The target was the tetratricopeptide repeat protein with 2 trp repeats from Orientia tsutsugamushi.

Target sequence: MKFVKYITAVLLLTLLNTAIASKRNNNQHVTSEILMQDKARLAEKHFYVGISFLKLNKYQEAIENFDLAIKYKPNYSEAYINKVICLDSLGQQQAAIENFDLAIKYNPNLAEANYNKGFCLEVN

Starting minibinder sequence: SLVHRLEERLIRLIAALSAFIDKVEEEEGDADEEERRRNDAKIFTYQKLIENVYKKLLKARAAQ

In silico complex, binder last:
Amino acid sequence: MKFVKYITAVLLLTLLNTAIASKRNNNQHVTSEILMQDKARLAEKHFYVGISFLKLNKYQEAIENFDLAIKYKPNYSEAYINKVICLDSLGQQQAAIENFDLAIKYNPNLAEANYNKGFCLEVN
Amino acid sequence: SLVHRLEERLIRLIAALSAFIDKVEEEEGDADEEERRRNDAKIFTYQKLIENVYKKLLKARAAQ
Repeated sequence: MKFVKYITAVLLLTLLNTAIASKRNNNQHVTSEILMQDKARLAEKHFYVGISFLKLNKYQEAIENFDLAIKYKPNYSEAYINKVICLDSLGQQQAAIENFDLAIKYNPNLAEANYNKGFCLEVN
Repeated sequence: SLVHRLEERLIRLIAALSAFIDKVEEEEGDADEEERRRNDAKIFTYQKLIENVYKKLLKARAAQ
């Protein structure tokens, strides 16, 4: 009688602890998904702020925002391309070439990026 | 020649922009706000690439 009640209590505590751990694990999954969505939104926010500065020919401010976009989304090929436009406009040819290589790495279908790399090498 | 290579690149960029605009116009009725925003940014990126190539072409022609 005491032995069976003791085992039953241990099993109930084990089931409760398993349920708590499962609920805690589900909360970690949801938090991870929310964090990834927040990083994607922050990347896009900074990308479009960078575009706004580029429209004003404020190249350094645009680069700072494209760098923030890349920080949150390291494979953001569009941010690398627009950073190249800024760097080329500032005459920073070597940095422009390095960012072209990253843009192509993350999107090999950027034919314009391939032409722009050759462009940077040929002109300056 | 540098001038010829820059001219060829400019023609290719303009053709790529024109083709992308045609694609966007064919799909305009189905695009949501986020897709339109991405398309507008891509059109702007093409325009800036063309502008930078054109400036370099003018500089190369002046150096002839």

All structures and binding changes described here were computed predictions, not measurements.

The first candidate, A16R/K48W, altered both binder helices. A16 on helix 1 had no stable target contact, while K48 on helix 2 hydrogen-bonded to target N57 and lay against I85. Predicted binding deteriorated sharply, and no reliable complex emerged. Replacing a flexible, hydrogen-bonding lysine with a bulky indole was a plausible cause, although A16R could have contributed. The starting design remained the parent sequence.

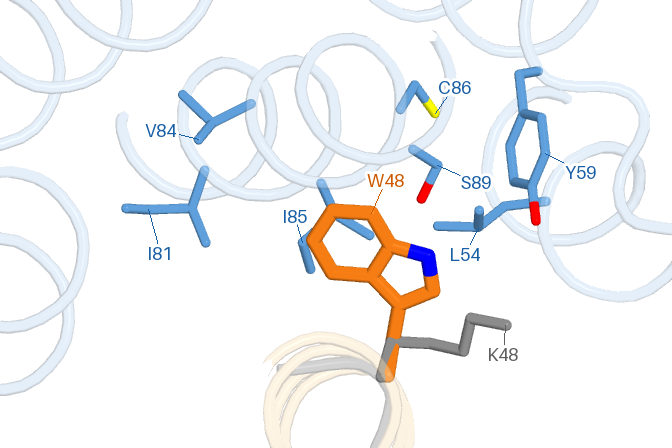
K48W is shown near target L54, I81, I85 and S89, with the old side chain gray, the new one orange and target residues blue. These views use one predicted model apiece and draw its polar contacts as dashes; the text counts only contacts that most of the models share.

In R5Y/R37L/T45H, the outgoing R5 formed a salt bridge with target E122, R37 rested on target Y48, and T45 hydrogen-bonded to target N82. Given these edits, the candidate was expected to fall far short of the parent sequence in binding. Its placement was uncertain, but tyrosine could not preserve the charge pair, and histidine may have been too large for the threonine site.

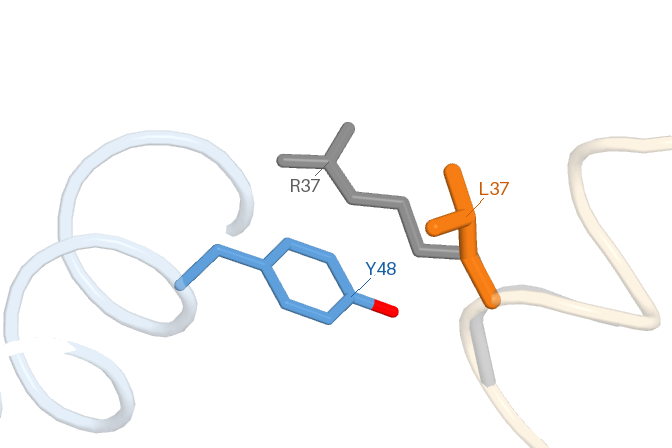
R37L is shown beside target Y48.

R12P/A41L/V53Y replaced residues that touched target Y115, F47 and F119, respectively. Compared with the parent sequence, it produced much looser predicted binding, without a dependable pose. Proline lacks the backbone NH needed for helical hydrogen bonding and may have distorted helix 1, while the two larger side chains may have crowded the face of helix 2.

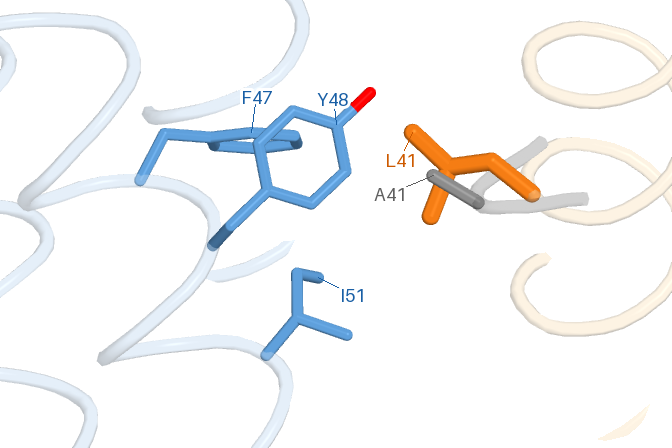
A41L is shown with target F47, Y48 and I51.

R37F/K56L made two charged positions on helix 2 hydrophobic. Binder R37 had contacted target Y48, and K56 had paired with target D88 while lying against F119 and V123. Predicted binding moved steeply downward, and the complex could not be modelled with confidence. Leucine offered nonpolar surface but no charge to complement D88, which may have explained part of the loss.

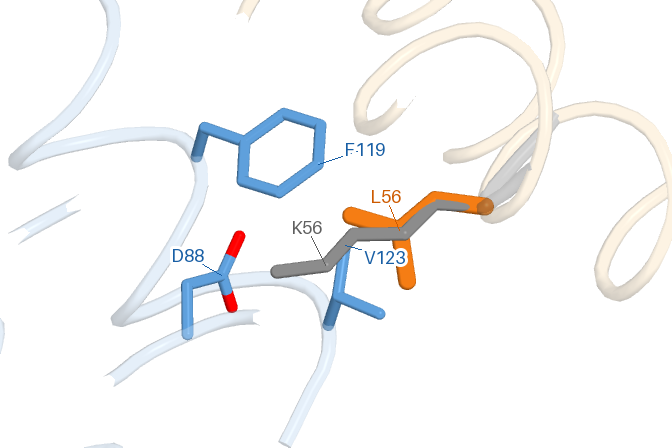
K56L is shown with target D88, F119 and V123.

The next candidate was R9D/R12Y/L49I. Binder R9 hydrogen-bonded to the backbone of target Y115 and touched F119, R12 leaned on the same tyrosine, and L49 met target I85. Following these edits, the binder was predicted to bind far more weakly, with no clear placement. Aspartate probably lacked arginine's reach and brought negative charge near target E122, though the three edits could not be separated.

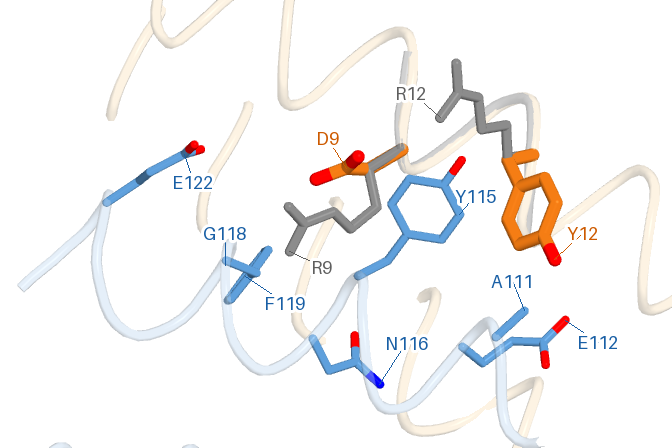
R9D and R12Y are shown near target E112, Y115, F119 and E122.

L6F/R37Q/L49M changed the binder residues lying against target F119, Y48 and I85, respectively. Predicted binding after these edits improved, and the candidate became the parent sequence. In a shifted pose, F6 and Q37 kept their predecessors' partners, while M49 reached target E112 and Y115 as well as I85. Binder E34 also no longer sat close to the like-charged target E44. Methionine's flexible reach and the reduced repulsion may both have helped, but no edit was tested alone.

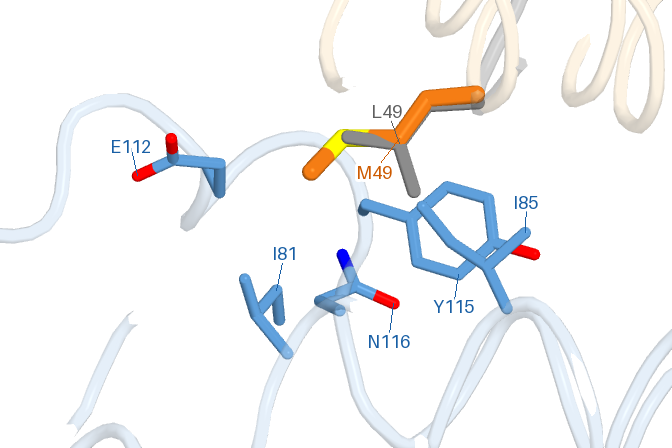
L49M is shown among target I81, I85, E112, Y115 and N116.

R9I/K48M/N52W replaced three polar side chains. In the new parent sequence, R9 formed a salt bridge with target E122, K48 hydrogen-bonded to target N57, and N52 did so to target S89. Computed binding deteriorated, and the edits were dropped. The binder shifted, placing I9 on target F119, M48 on I85, and W52 among V84, I85, D88 and F100, while binder M49 lost target I85. The added hydrophobic contact apparently did not repay the lost interactions.

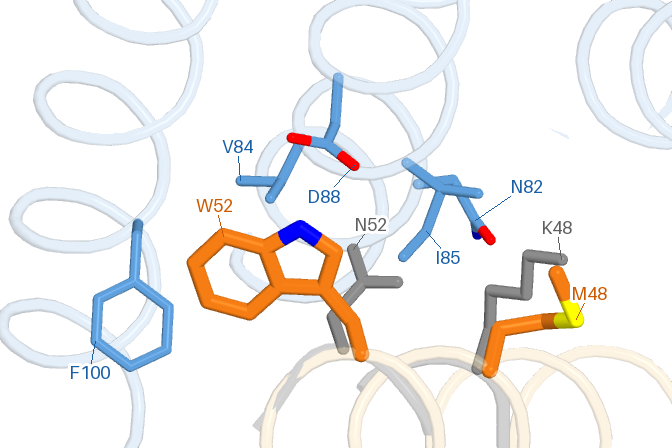
N52W and K48M are shown with target N82, V84, I85, D88 and F100.

V53I/K56T lay toward the end of helix 2, where V53 touched target Y115 and F119, and K56 paired with target D88. This candidate was expected to bind far less well than the parent sequence, and gave no trustworthy pose. Short, neutral threonine could not retain the salt bridge and probably offered less surface to target F119 and V123.

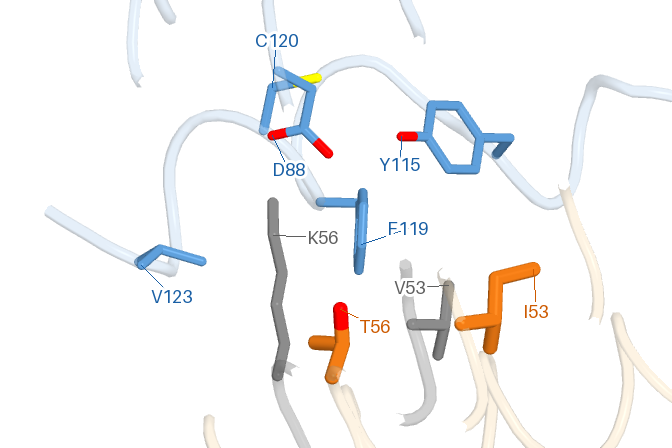
K56T and V53I are shown near target D88, Y115, F119 and V123.

R12G/F44L shortened two side chains. Binder R12 only grazed target N114, whereas F44 covered target I51, L54 and K55. The edits produced tighter predicted binding and were carried forward into the parent sequence. G12 had no stable contact, and L44 retained only K55. Elsewhere, binder A41 moved from target F47 to I51, N52 gained a hydrogen bond to the backbone of target I85, and R9 lost its salt bridge. Reduced bulk may have let helix 2 settle better, although these mixed changes did not clearly explain the gain.

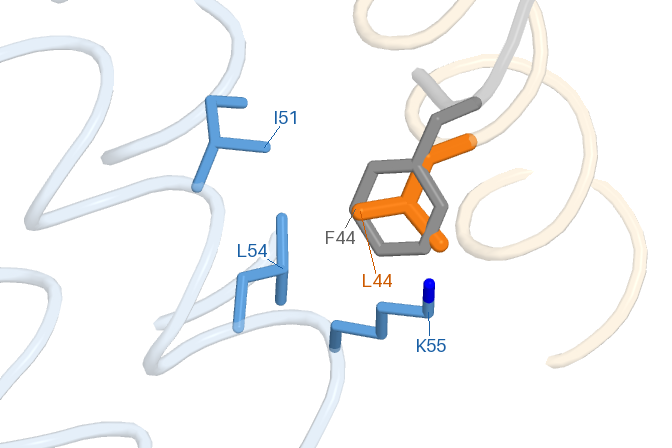
F44L is shown with target I51, L54 and K55.

In I11D/D30T/V53T, neither I11 nor D30 on helix 1 consistently met the target, and V53 only brushed target Y115. The predicted change in binding was strongly downward, with no reliable complex. The contacts did not account for this. Aspartate and threonine both form helices relatively poorly, so the binder's own fold may have suffered.

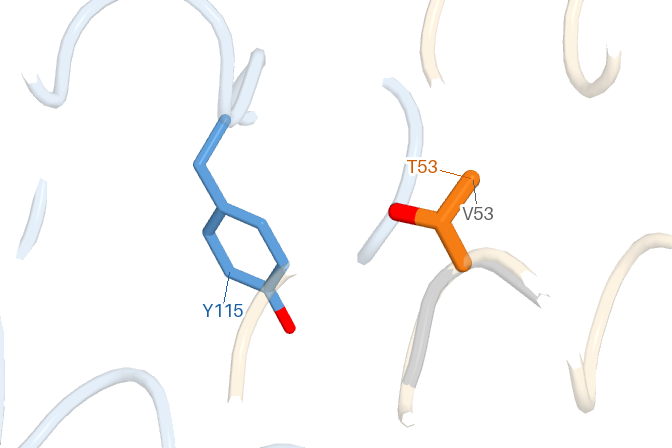
V53T is shown beside target Y115.

L44Y/K48H/M49F introduced three rings into helix 2. Binder L44 had touched target K55, K48 had engaged target L54, N57 and I85, and M49 had spanned target I85, E112 and Y115. Following the edits, modelled binding was much weaker and the pose unresolved. Rigid rings may have fitted poorly where aliphatic chains had adapted to the surface.

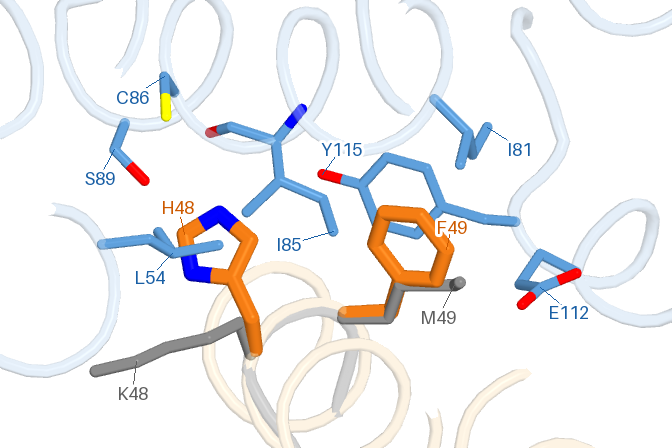
M49F and K48H are shown near target L54, I85, E112 and Y115.

R9I/L13F altered successive turns of helix 1, where R9 rested on target F119 and L13 on target N114. Predicted binding deteriorated greatly, leaving no dependable contacts to examine. Branched isoleucine may have been a poor substitute for arginine's long chain, or phenylalanine too bulky beside N114.

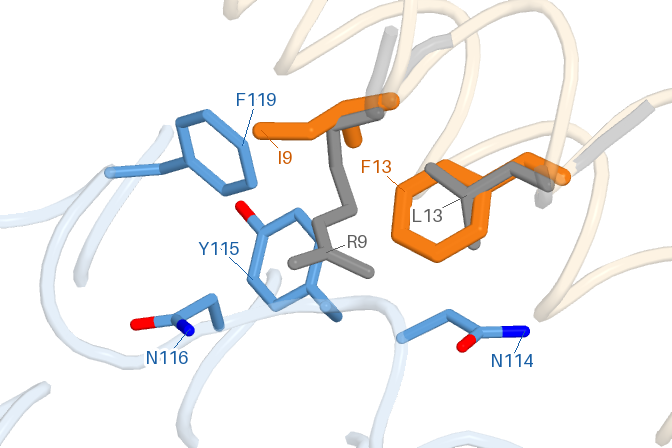
R9I and L13F are shown with target N114, Y115, N116 and F119.

G12L/Q37A enlarged a binder residue with no stable target contact and trimmed one that lay against target Y48. Computed binding fell far below that of the parent sequence. The binder moved, and neither L12 nor A37 held a contact. Alanine was probably too short to reach Y48, although an effect of leucine could not be excluded.

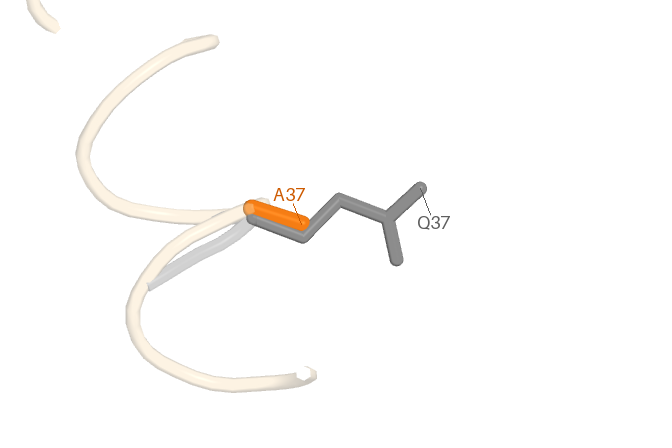
Q37A is shown with no target residue close enough to be drawn.

L2M/V53G involved two marginal contacts, binder L2 with target E122 and V53 with target Y115. Given these edits, the candidate was expected to bind about as well as the parent sequence, which was retained. M2 still skimmed E122, and G53 lightly met target F119. Neither original side chain appeared to contribute much at this stage.

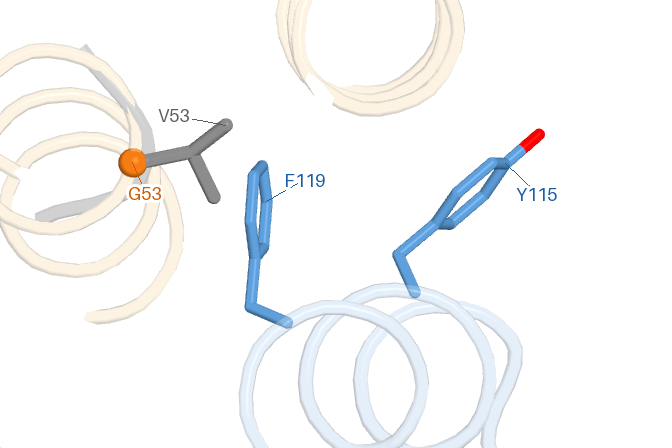
V53G is shown with target Y115 and F119.

In F6G/R9H/Y46E, the outgoing F6 and R9 both rested on target F119, with F6 also meeting E122, while Y46 grazed target A111 and E112. The edits produced far looser predicted binding and no credible pose. Glycine removed an aromatic partner of F119, and glutamate may have been repelled by E112; either could have contributed, as could the shorter histidine.

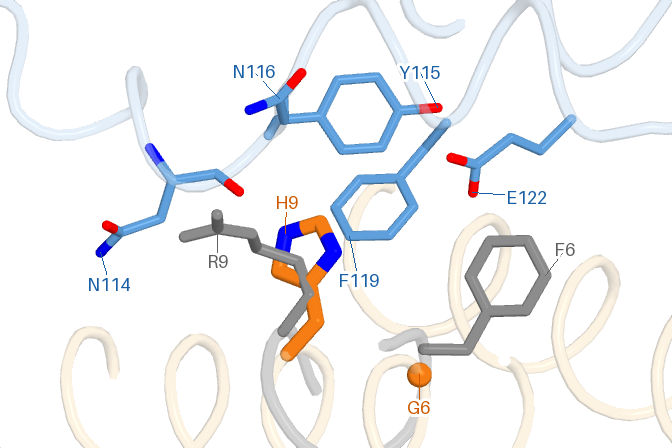
R9H and F6G are shown near target Y115, F119 and E122.

R5Q/L13F/K42F came next. Binder R5 formed a salt bridge with target E122, L13 contacted target N114, and K42 lay at the edge of target A111 and E112. Predicted binding turned sharply downward, and the placement was doubtful. Neutralizing R5 removed the remaining charge pair with E122, but the added rings were also possible causes.

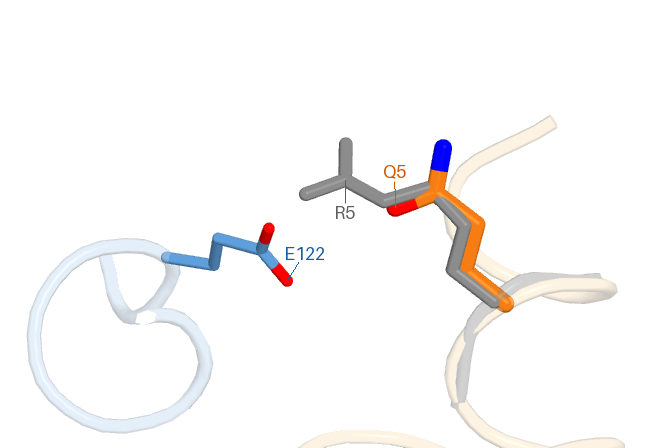
R5Q is shown beside target E122.

R9T/N52Y replaced the arginine on target F119 and the asparagine that hydrogen-bonded to target S89 and the I85 backbone. Following these edits, the binder was predicted to bind much more weakly and could not be placed reliably. Tyrosine was probably too long to reproduce asparagine's hydrogen bonds, and threonine may have been too short to cover F119.

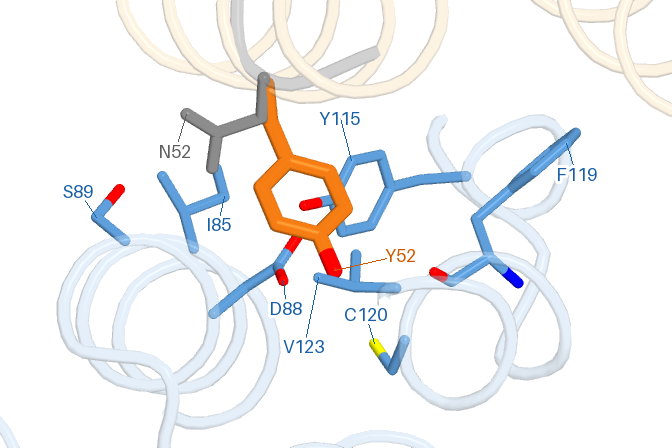
N52Y is shown among target I85, D88, S89, Y115 and F119.

In K48L/K59R, binder K48 had hydrogen-bonded to target N57 while lying across L54 and I85, and K59 had no lasting contact. Predicted binding deteriorated severely. In a shifted pose, L48 met target I51 and L54, and R59 remained unengaged. Binder D40 gained a salt bridge with target R24, but binder A41, L44 and T45 lost their contacts with target I51, K55 and N82. The lysine's hydrogen bond may therefore have helped hold helix 2 in register.

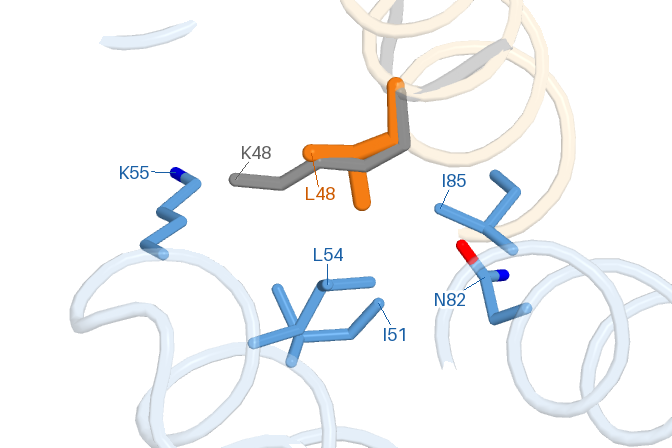
K48L is shown with target I51, L54, K55, N82 and I85.

L13F/K56E enlarged the residue touching target N114 and reversed the charge of K56, which paired with target D88, hydrogen-bonded to the F119 backbone and contacted V123. Computed binding declined steeply against the parent sequence, with no well-defined complex. Glutamate was likely repelled by D88, although every candidate containing L13F had also fared badly, so the cause was not isolated.

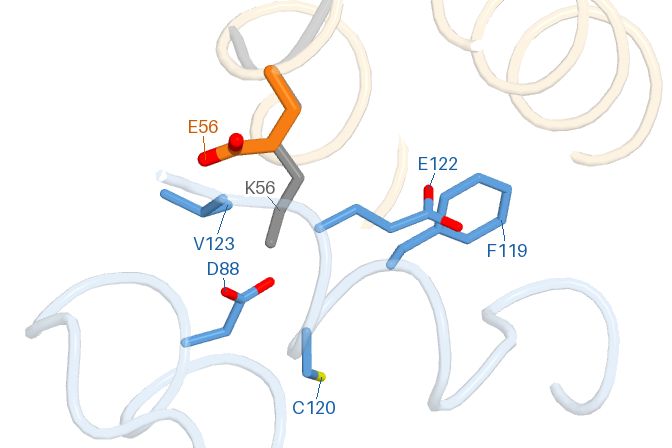
K56E is shown near target D88, F119, E122 and V123.

The best design overall combined L6F/R37Q/L49M with R12G/F44L. Its interface was modelled with confidence, and it was predicted to bind far better than the starting design.

Final sequence: SLVHRFEERLIGLIAALSAFIDKVEEEEGDADEEERQRNDAKILTYQKMIENVYKKLLKARAAQ

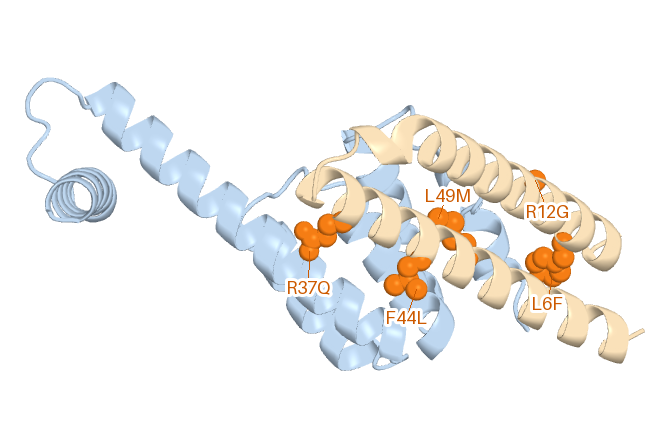
The final complex is shown with the target pale blue, the binder pale orange and side chains that differ from the start as orange spheres.

The predictions favored a binder whose helix 2 combined polar anchors with moderately sized side chains. The anchors were lysine at 48 for target N57, L54 and I85; asparagine at 52 for target S89 and the I85 backbone; lysine at 56 for target D88; and threonine at 45 for target N82. Around them, flexible M49 spanned target I85, E112 and Y115, while binder Q37, A41 and L44 met target Y48, I51 and K55. On helix 1, the favored residues were a positive R5 for target E122, an aromatic F6 and a long R9 against target F119, and leucine at 13 beside target N114. Binder positions 12 and 53 tolerated glycine.

Because edits always came in groups, these preferences remained inferences. On that basis, the predictions argued against removing the charges at binder positions 5, 48 and 56, replacing R9, trimming position 37 to alanine, placing rings at 13, 48, 49 or 52, or introducing proline or aspartate into the middle of helix 1.